# Reading a nanobody interface with a colicin immunity protein

How can a binder suit a surface where acidic, basic and greasy side chains lie side by side? Covering nonpolar groups is usually favourable, but burying a charge without a partner is costly. A nanobody (VHH) faces this problem on the strands and loops of a colicin immunity protein from the Rhizobium/Agrobacterium group.

Target sequence: MSIYGHWEVHVDAEDFFRMKRISITPDAAVEVCRLATERGLLISRIEGGLGDARGFESRLDCIWDGDDPPVDCHRMHQNNFHAATYVREKAGSHNAFVILAVPFDRTG

Starting nanobody: DVQLVESGGGVVQPGGSLRLSCVASGYIFSHISFGWYRQAPGKEREKVAHIAIDGSTRYADSAKGRFTISRDESKNTVYLQMNSLRPEDTAAYYCRAWPAFTFEYYWGQGTLVTVSS

All structures and outcomes here come from computation, not from an assay. Numbering is sequential along each chain and follows no antibody scheme. Residues belong to the binder unless labelled as the target's. Each variant is built on and compared with the current lead, initially the starting nanobody.

## Trp98Arg/Phe101Trp

Q: In CDR3, Trp98 grazes target Arg45 and Asp65, while Phe101 rests on target Met1, Ser58 and Leu60. Does Trp98Arg/Phe101Trp weaken binding?

A: No, predicted binding strengthens, and this becomes the current lead. Arg98 forms a salt bridge with target Asp65 and hydrogen-bonds to target Ser44 and, through the backbone, Arg45. Trp101 loses target Met1. The new polar contacts plausibly outweigh repulsion between the arginines, though neither substitution is tested alone.

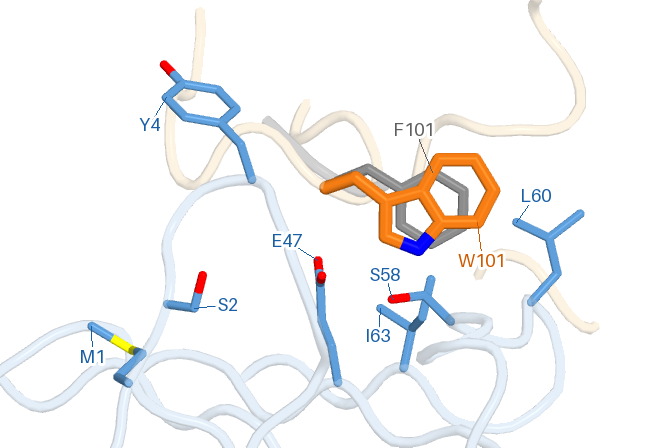
Phe101Trp, with the old side chain gray, the new one orange, and target residues including Met1, Ser58 and Leu60 blue. The close-ups each come from a single predicted structure, whose polar contacts are dashed; only those that persist from model to model count as bonds in the text.

## Arg96Lys/Ala100Asp

Q: In CDR3, Arg96 pairs with target Asp68, and Ala100 skims target Arg45, Glu47, Leu60 and Ile63. Does Arg96Lys/Ala100Asp make association less stable?

A: Yes, predicted stability falls sharply, and no reliable binding geometry emerges. Aspartate may suit these partly greasy, partly acidic surroundings poorly, or lysine may pair less well.

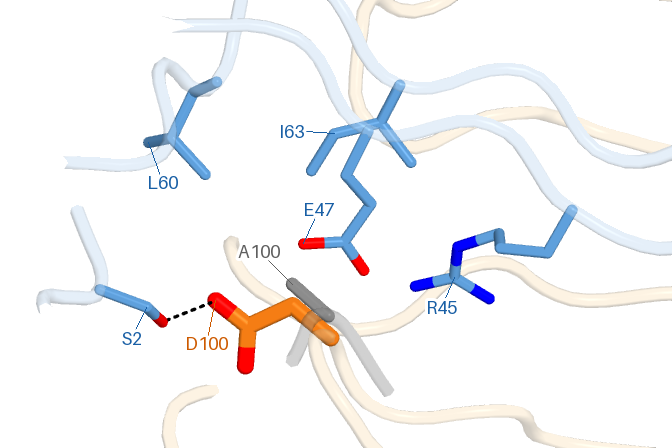
Ala100Asp beside target Arg45, Glu47, Leu60 and Ile63.

## Pro99Leu/Phe103Met

Q: In CDR3, Pro99 makes a backbone hydrogen bond to target Arg45, and Phe103 covers target Arg45, Val98 and Leu100. Does Pro99Leu/Phe103Met strengthen or weaken the complex?

A: It greatly weakens the modelled complex. Leu99 keeps its bond and Met103 trades target Leu100 for Glu47, but Arg98 loses its backbone bond to target Arg45. Proline's rigid ring may help shape the loop.

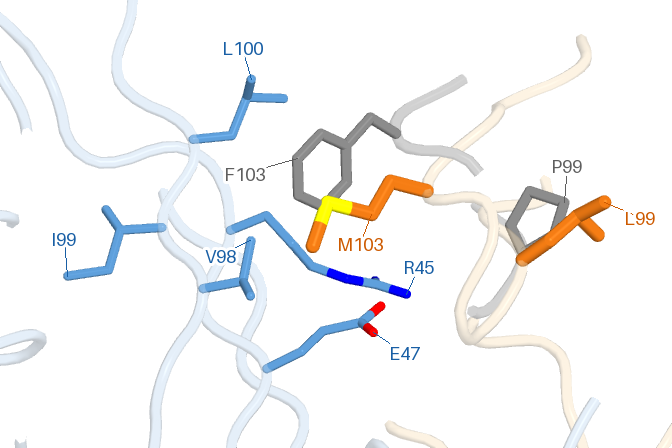
Pro99Leu/Phe103Met near target Arg45, Glu47, Val98 and Leu100.

## Ile53Met/Arg58His

Q: In CDR2, Ile53 lies against target Leu60 and Ile63, and Arg58 hydrogen-bonds to the target's Asp65 backbone. Does Ile53Met/Arg58His make a weaker binder?

A: Yes, a much weaker one is predicted. Met53 retains only target Ile63, and His58 makes no lasting contact, perhaps because it is too short.

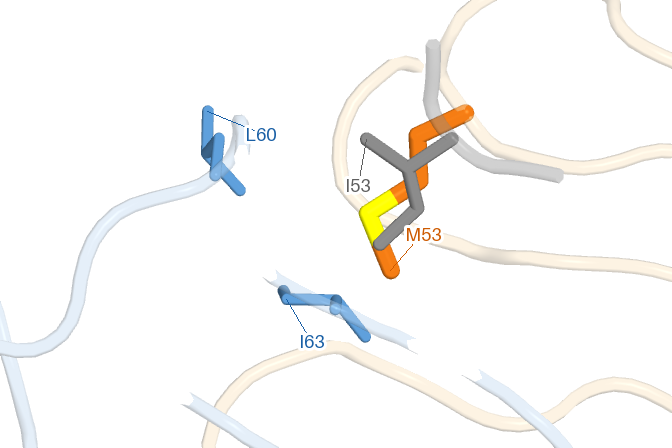
Ile53Met beside target Leu60 and Ile63.

## His31Ile/Ser33Tyr

Q: In CDR1, His31 touches target Leu60, and Ser33 hydrogen-bonds to target Asp65. Is complex formation favoured or disfavoured by His31Ile/Ser33Tyr?

A: It is strongly disfavoured in the prediction, which cannot place the nanobody reliably. Tyrosine may be too bulky for serine's niche.

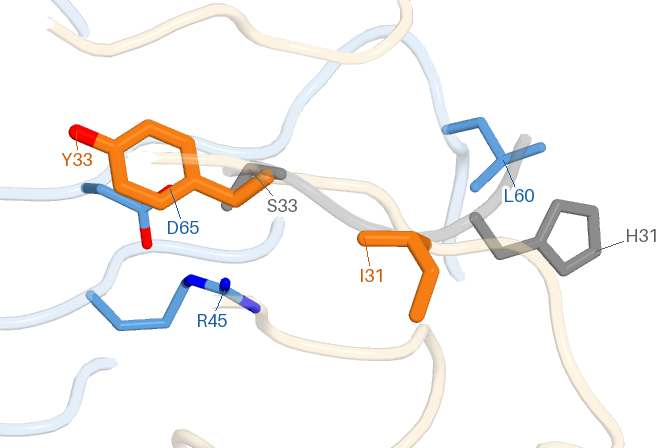
His31Ile/Ser33Tyr overlaid on the current lead's pose, near target Arg45, Leu60 and Asp65.

## His31Thr/Phe103Glu

Q: His31 meets target Leu60, and Phe103 covers target Arg45, Val98 and Leu100. Does His31Thr/Phe103Glu weaken binding?

A: No, predicted binding looks about the same, and the current lead stays. Thr31 still touches target Leu60, while Glu103 forms a salt bridge with target Arg21 that may offset the lost ring packing.

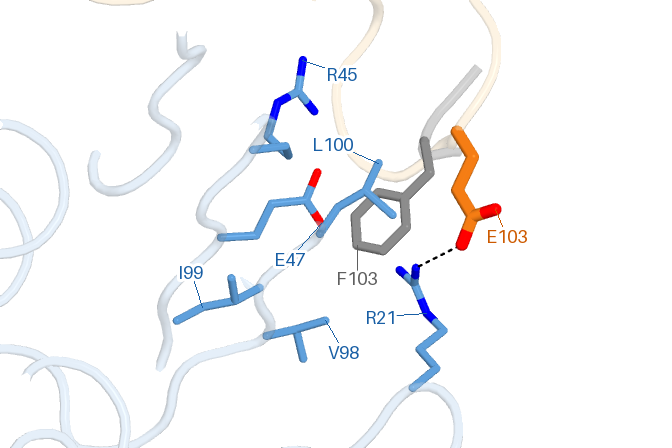
Phe103Glu with target Arg21, Arg45, Val98 and Leu100.

## Arg96Tyr/Phe103Tyr

Q: Arg96 pairs with target Asp68, and Phe103 sits on target Arg45, Val98 and Leu100. Does Arg96Tyr/Phe103Tyr make association less stable?

A: Yes, the computed association is far less stable. Tyr103 preserves the ring's contacts, whereas Tyr96 has no steady partner, so the missing salt bridge is the likelier cause.

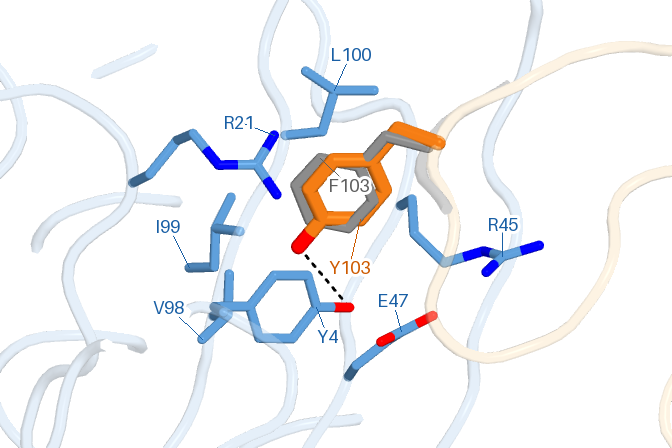
Phe103Tyr among target Arg21, Arg45, Val98 and Leu100.

## Arg98His/Ala100Arg/Phe103Tyr

Q: Arg98 engages target Ser44, Arg45 and Asp65, Ala100 only brushes the surface, and Phe103 covers the patch around target Val98. Does Arg98His/Ala100Arg/Phe103Tyr strengthen or weaken the complex?

A: It weakens the predicted complex. His98 holds only target Arg45, Tyr103 lies on target Arg21 and Leu100, and His50 loses its hydrogen bond to target Asp65. Arg100 bonds to target Ser58 and leans on target Leu60 and Ile63, apparently without making up for the losses.

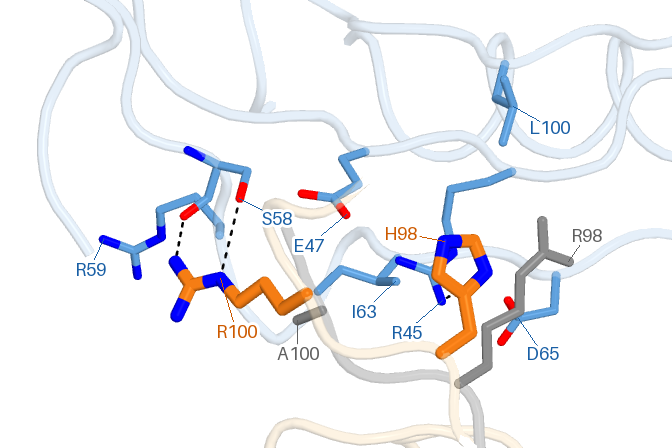
Arg98His/Ala100Arg near target Arg45, Ser58, Ile63 and Asp65.

## Arg58Ser/Arg98Gln/Phe103Leu

Q: Arg58 and Arg98 both engage target Asp65, while Phe103 covers the target's Val98 patch. Does Arg58Ser/Arg98Gln/Phe103Leu make a weaker binder?

A: Yes, it is expected to be far weaker, and its placement is uncertain. Removing positive charge around target Asp65 is a plausible cause.

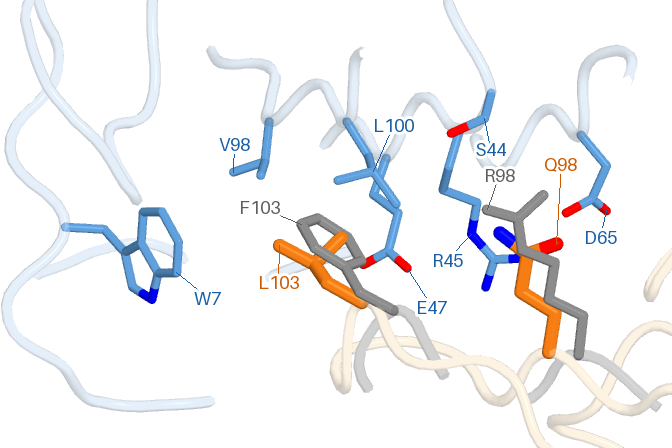
Arg98Gln/Phe103Leu with target Ser44, Arg45, Asp65 and Val98.

## Ile53Leu/Arg98Thr

Q: Ile53 touches target Leu60 and Ile63, and Arg98 links target Ser44, Arg45 and Asp65. Is complex formation favoured or disfavoured by Ile53Leu/Arg98Thr?

A: Modelled formation is heavily disfavoured, with no dependable arrangement. Short, neutral threonine cannot supply arginine's salt bridge, although leucine's different branching could also matter.

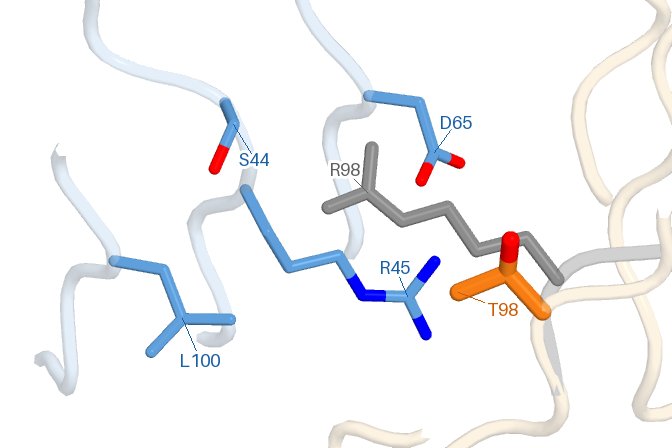
Arg98Thr beside target Ser44, Arg45 and Asp65.

## Ser33Asn/Phe103His

Q: Ser33 bonds to target Asp65, and Phe103 rests on target Arg45, Val98 and Leu100. Does Ser33Asn/Phe103His weaken binding?

A: Yes, predicted binding drops steeply, leaving no trustworthy contacts to inspect. Asparagine may crowd serine's site, and histidine may offer neither phenylalanine's greasy face nor glutamate's charge pairing.

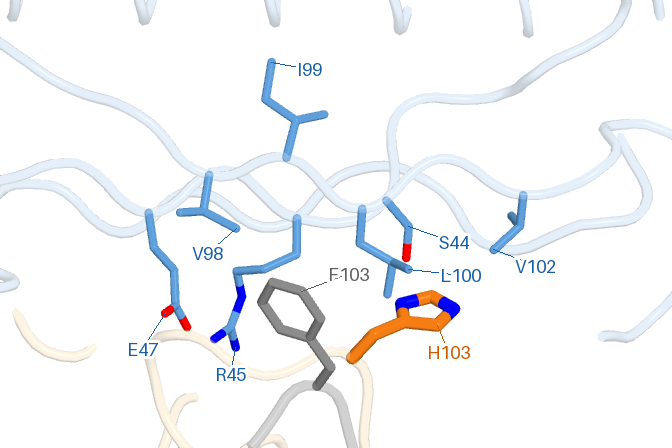
Phe103His overlaid on the current lead's pose, near target Arg45, Val98 and Leu100.

## Pro99Val/Trp101Phe

Q: Pro99 and Trp101 make backbone bonds to target Arg45 and Glu47 respectively, and Trp101 covers target Ser58 and Leu60. Does Pro99Val/Trp101Phe strengthen or weaken the complex?

A: It weakens the computed complex. Phe101 adds target Met1, Arg59 and Ile63, but Val99 and Arg98 both lose their backbone bonds to target Arg45. This again suggests that proline organises the loop.

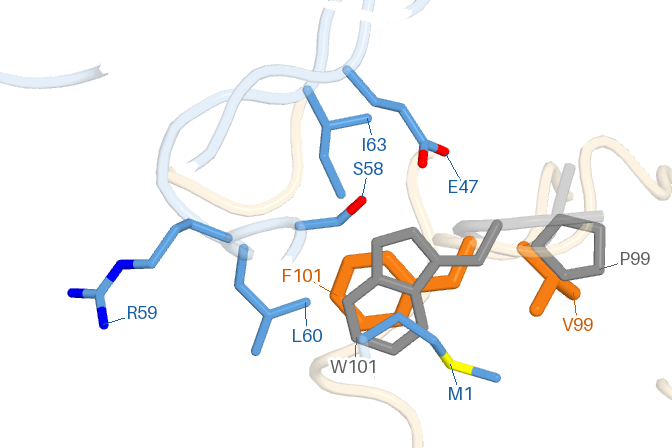
Pro99Val/Trp101Phe with target Met1, Ser58, Arg59 and Leu60.

## Phe34Met/Trp101Phe

Q: Phe34 in CDR1 has no regular target partner, while Trp101 covers target Ser58 and Leu60. Does Phe34Met/Trp101Phe make a weaker binder?

A: No, a stronger one is predicted, and it becomes the current lead. Phe101 adds target Arg59, Ala100 settles against target Ile63, and Phe103 gains target Ile99. Met34 stays off the interface. The smaller ring may seat CDR3 better, or methionine may help indirectly.

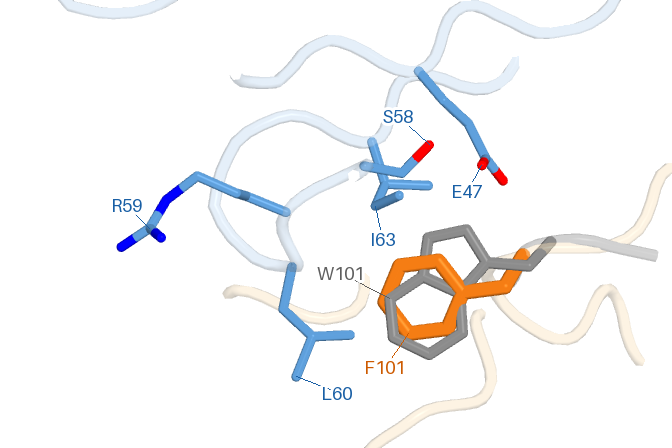
Trp101Phe beside target Glu47, Ser58, Arg59 and Leu60.

## Arg96Pro/Phe103Leu

Q: Arg96 pairs with target Asp68, and Phe103 now covers target Arg45, Ile99 and Leu100. Does Arg96Pro/Phe103Leu make this nanobody a weaker binder?

A: Yes, far weaker in the prediction. The nanobody shifts, the salt bridge disappears, Leu103 makes only glancing contact, and Ile53, Ala100 and Phe101 each lose some packing. Besides removing a charge, proline may distort the base of CDR3.

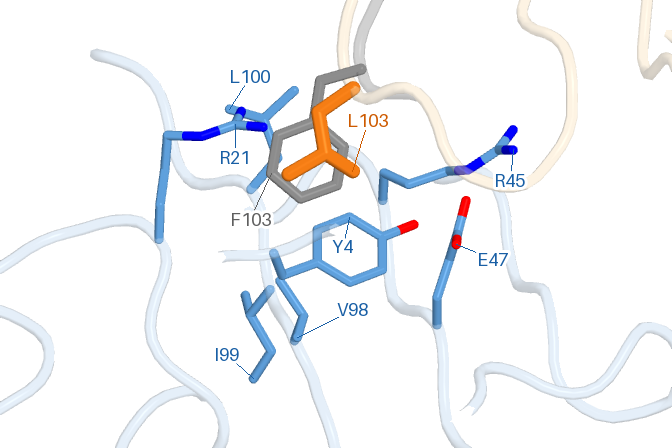
Phe103Leu among target Arg21, Arg45, Ile99 and Leu100.

## Ser33Asp/Arg58Lys

Q: Ser33 bonds to target Asp65, while Arg58 holds that residue's backbone and pairs with target Asp67. Is complex formation favoured or disfavoured by Ser33Asp/Arg58Lys?

A: It is predicted to be strongly disfavoured. Asp33 gains a salt bridge with target Arg45 but sits close to target Asp65, probably repelling it. Lys58 keeps only the backbone contact, Ile53 loses its packing, and Arg98 loses its backbone bond to target Arg45.

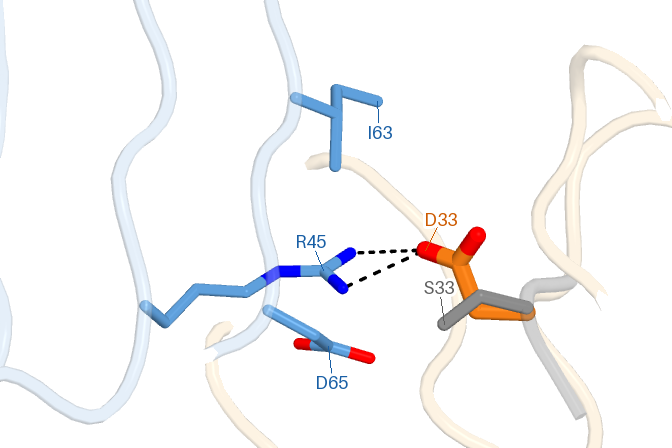
Ser33Asp near target Arg45, Ile63 and Asp65.

## Arg98Tyr/Phe103Gln

Q: Arg98 engages target Ser44, Arg45 and Asp65, and Phe103 covers target Arg45, Ile99 and Leu100. Does Arg98Tyr/Phe103Gln weaken binding?

A: Yes, computed binding is much weaker, with no convincing placement. Losing the charge that faces target Asp65 probably hurts, and glutamine may pack poorly.

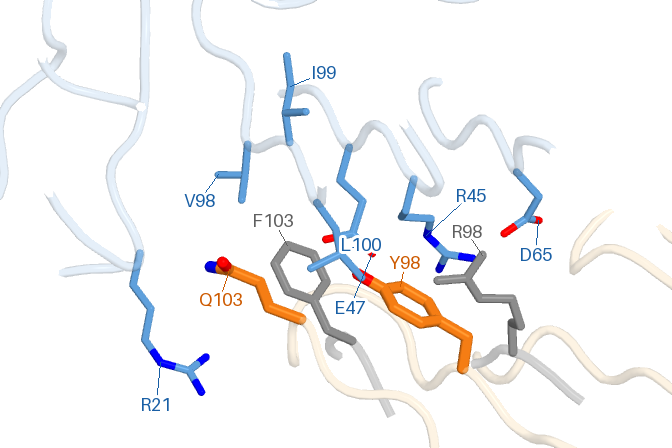
Arg98Tyr/Phe103Gln with target Arg45, Asp65, Ile99 and Leu100.

## Arg58Lys/Glu104Asp/Tyr105Ser

Q: Arg58 contacts the target's Asp65 backbone and Asp67, while Glu104 and Tyr105 in CDR3 have no consistent target partners. Does Arg58Lys/Glu104Asp/Tyr105Ser make association less stable?

A: No, predicted association becomes more stable, making this the current lead. Lys58 keeps the backbone bond but loses the salt bridge, Asp104 and Ser105 remain unengaged, and Arg98 now also presses against target Asp65. These contacts do not clearly explain the gain.

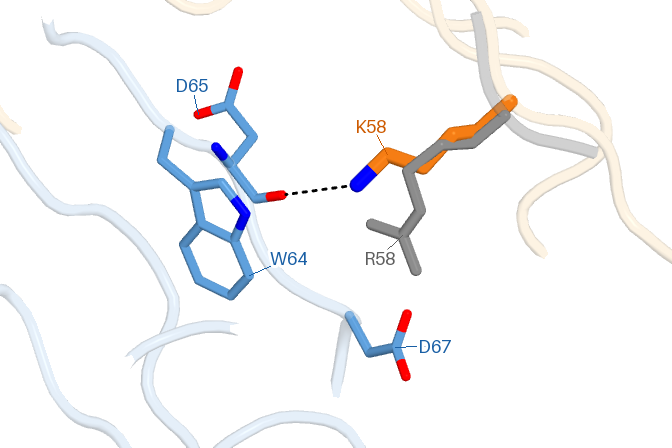
Arg58Lys beside target Trp64, Asp65 and Asp67.

## Phe34Met/Arg58Lys/Trp98Arg/Glu104Asp/Tyr105Ser

These net substitutions give the best design overall, with position 101 back at phenylalanine. Its interface is modelled confidently, and its predicted binding is far better than the starting nanobody's.

Final nanobody: DVQLVESGGGVVQPGGSLRLSCVASGYIFSHISMGWYRQAPGKEREKVAHIAIDGSTKYADSAKGRFTISRDESKNTVYLQMNSLRPEDTAAYYCRARPAFTFDSYWGQGTLVTVSS

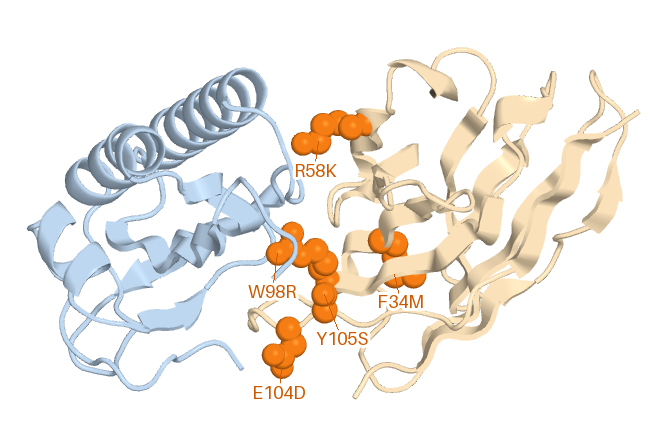
The whole final complex, with the target pale blue, the binder pale orange and side chains that differ from the start as orange spheres.

## What this target wants from a binder

The predictions favour positive charges and hydrogen-bond donors facing the target's aspartates. Arg98, Ser33, His50 and Lys58 surround target Asp65, while Arg96 and the framework's Tyr37 and Lys47 meet target Asp68. Position 58 accepts arginine or lysine.

They also favour nonpolar packing alongside this network, with Ile53, a small Ala100 and an aromatic residue at 101 over target Leu60 and Ile63, and Pro99 apparently shaping CDR3. Phe103 suits the patch from target Val98 to Leu100, although glutamate reaching target Arg21 is tolerated in combination with His31Thr.

The predictions argue against replacing Arg96, Arg98 or Pro99, enlarging Ser33, or putting aspartate at 33 or 100, near the target's own acids. Because every variant combines substitutions, these preferences for single positions remain inferences.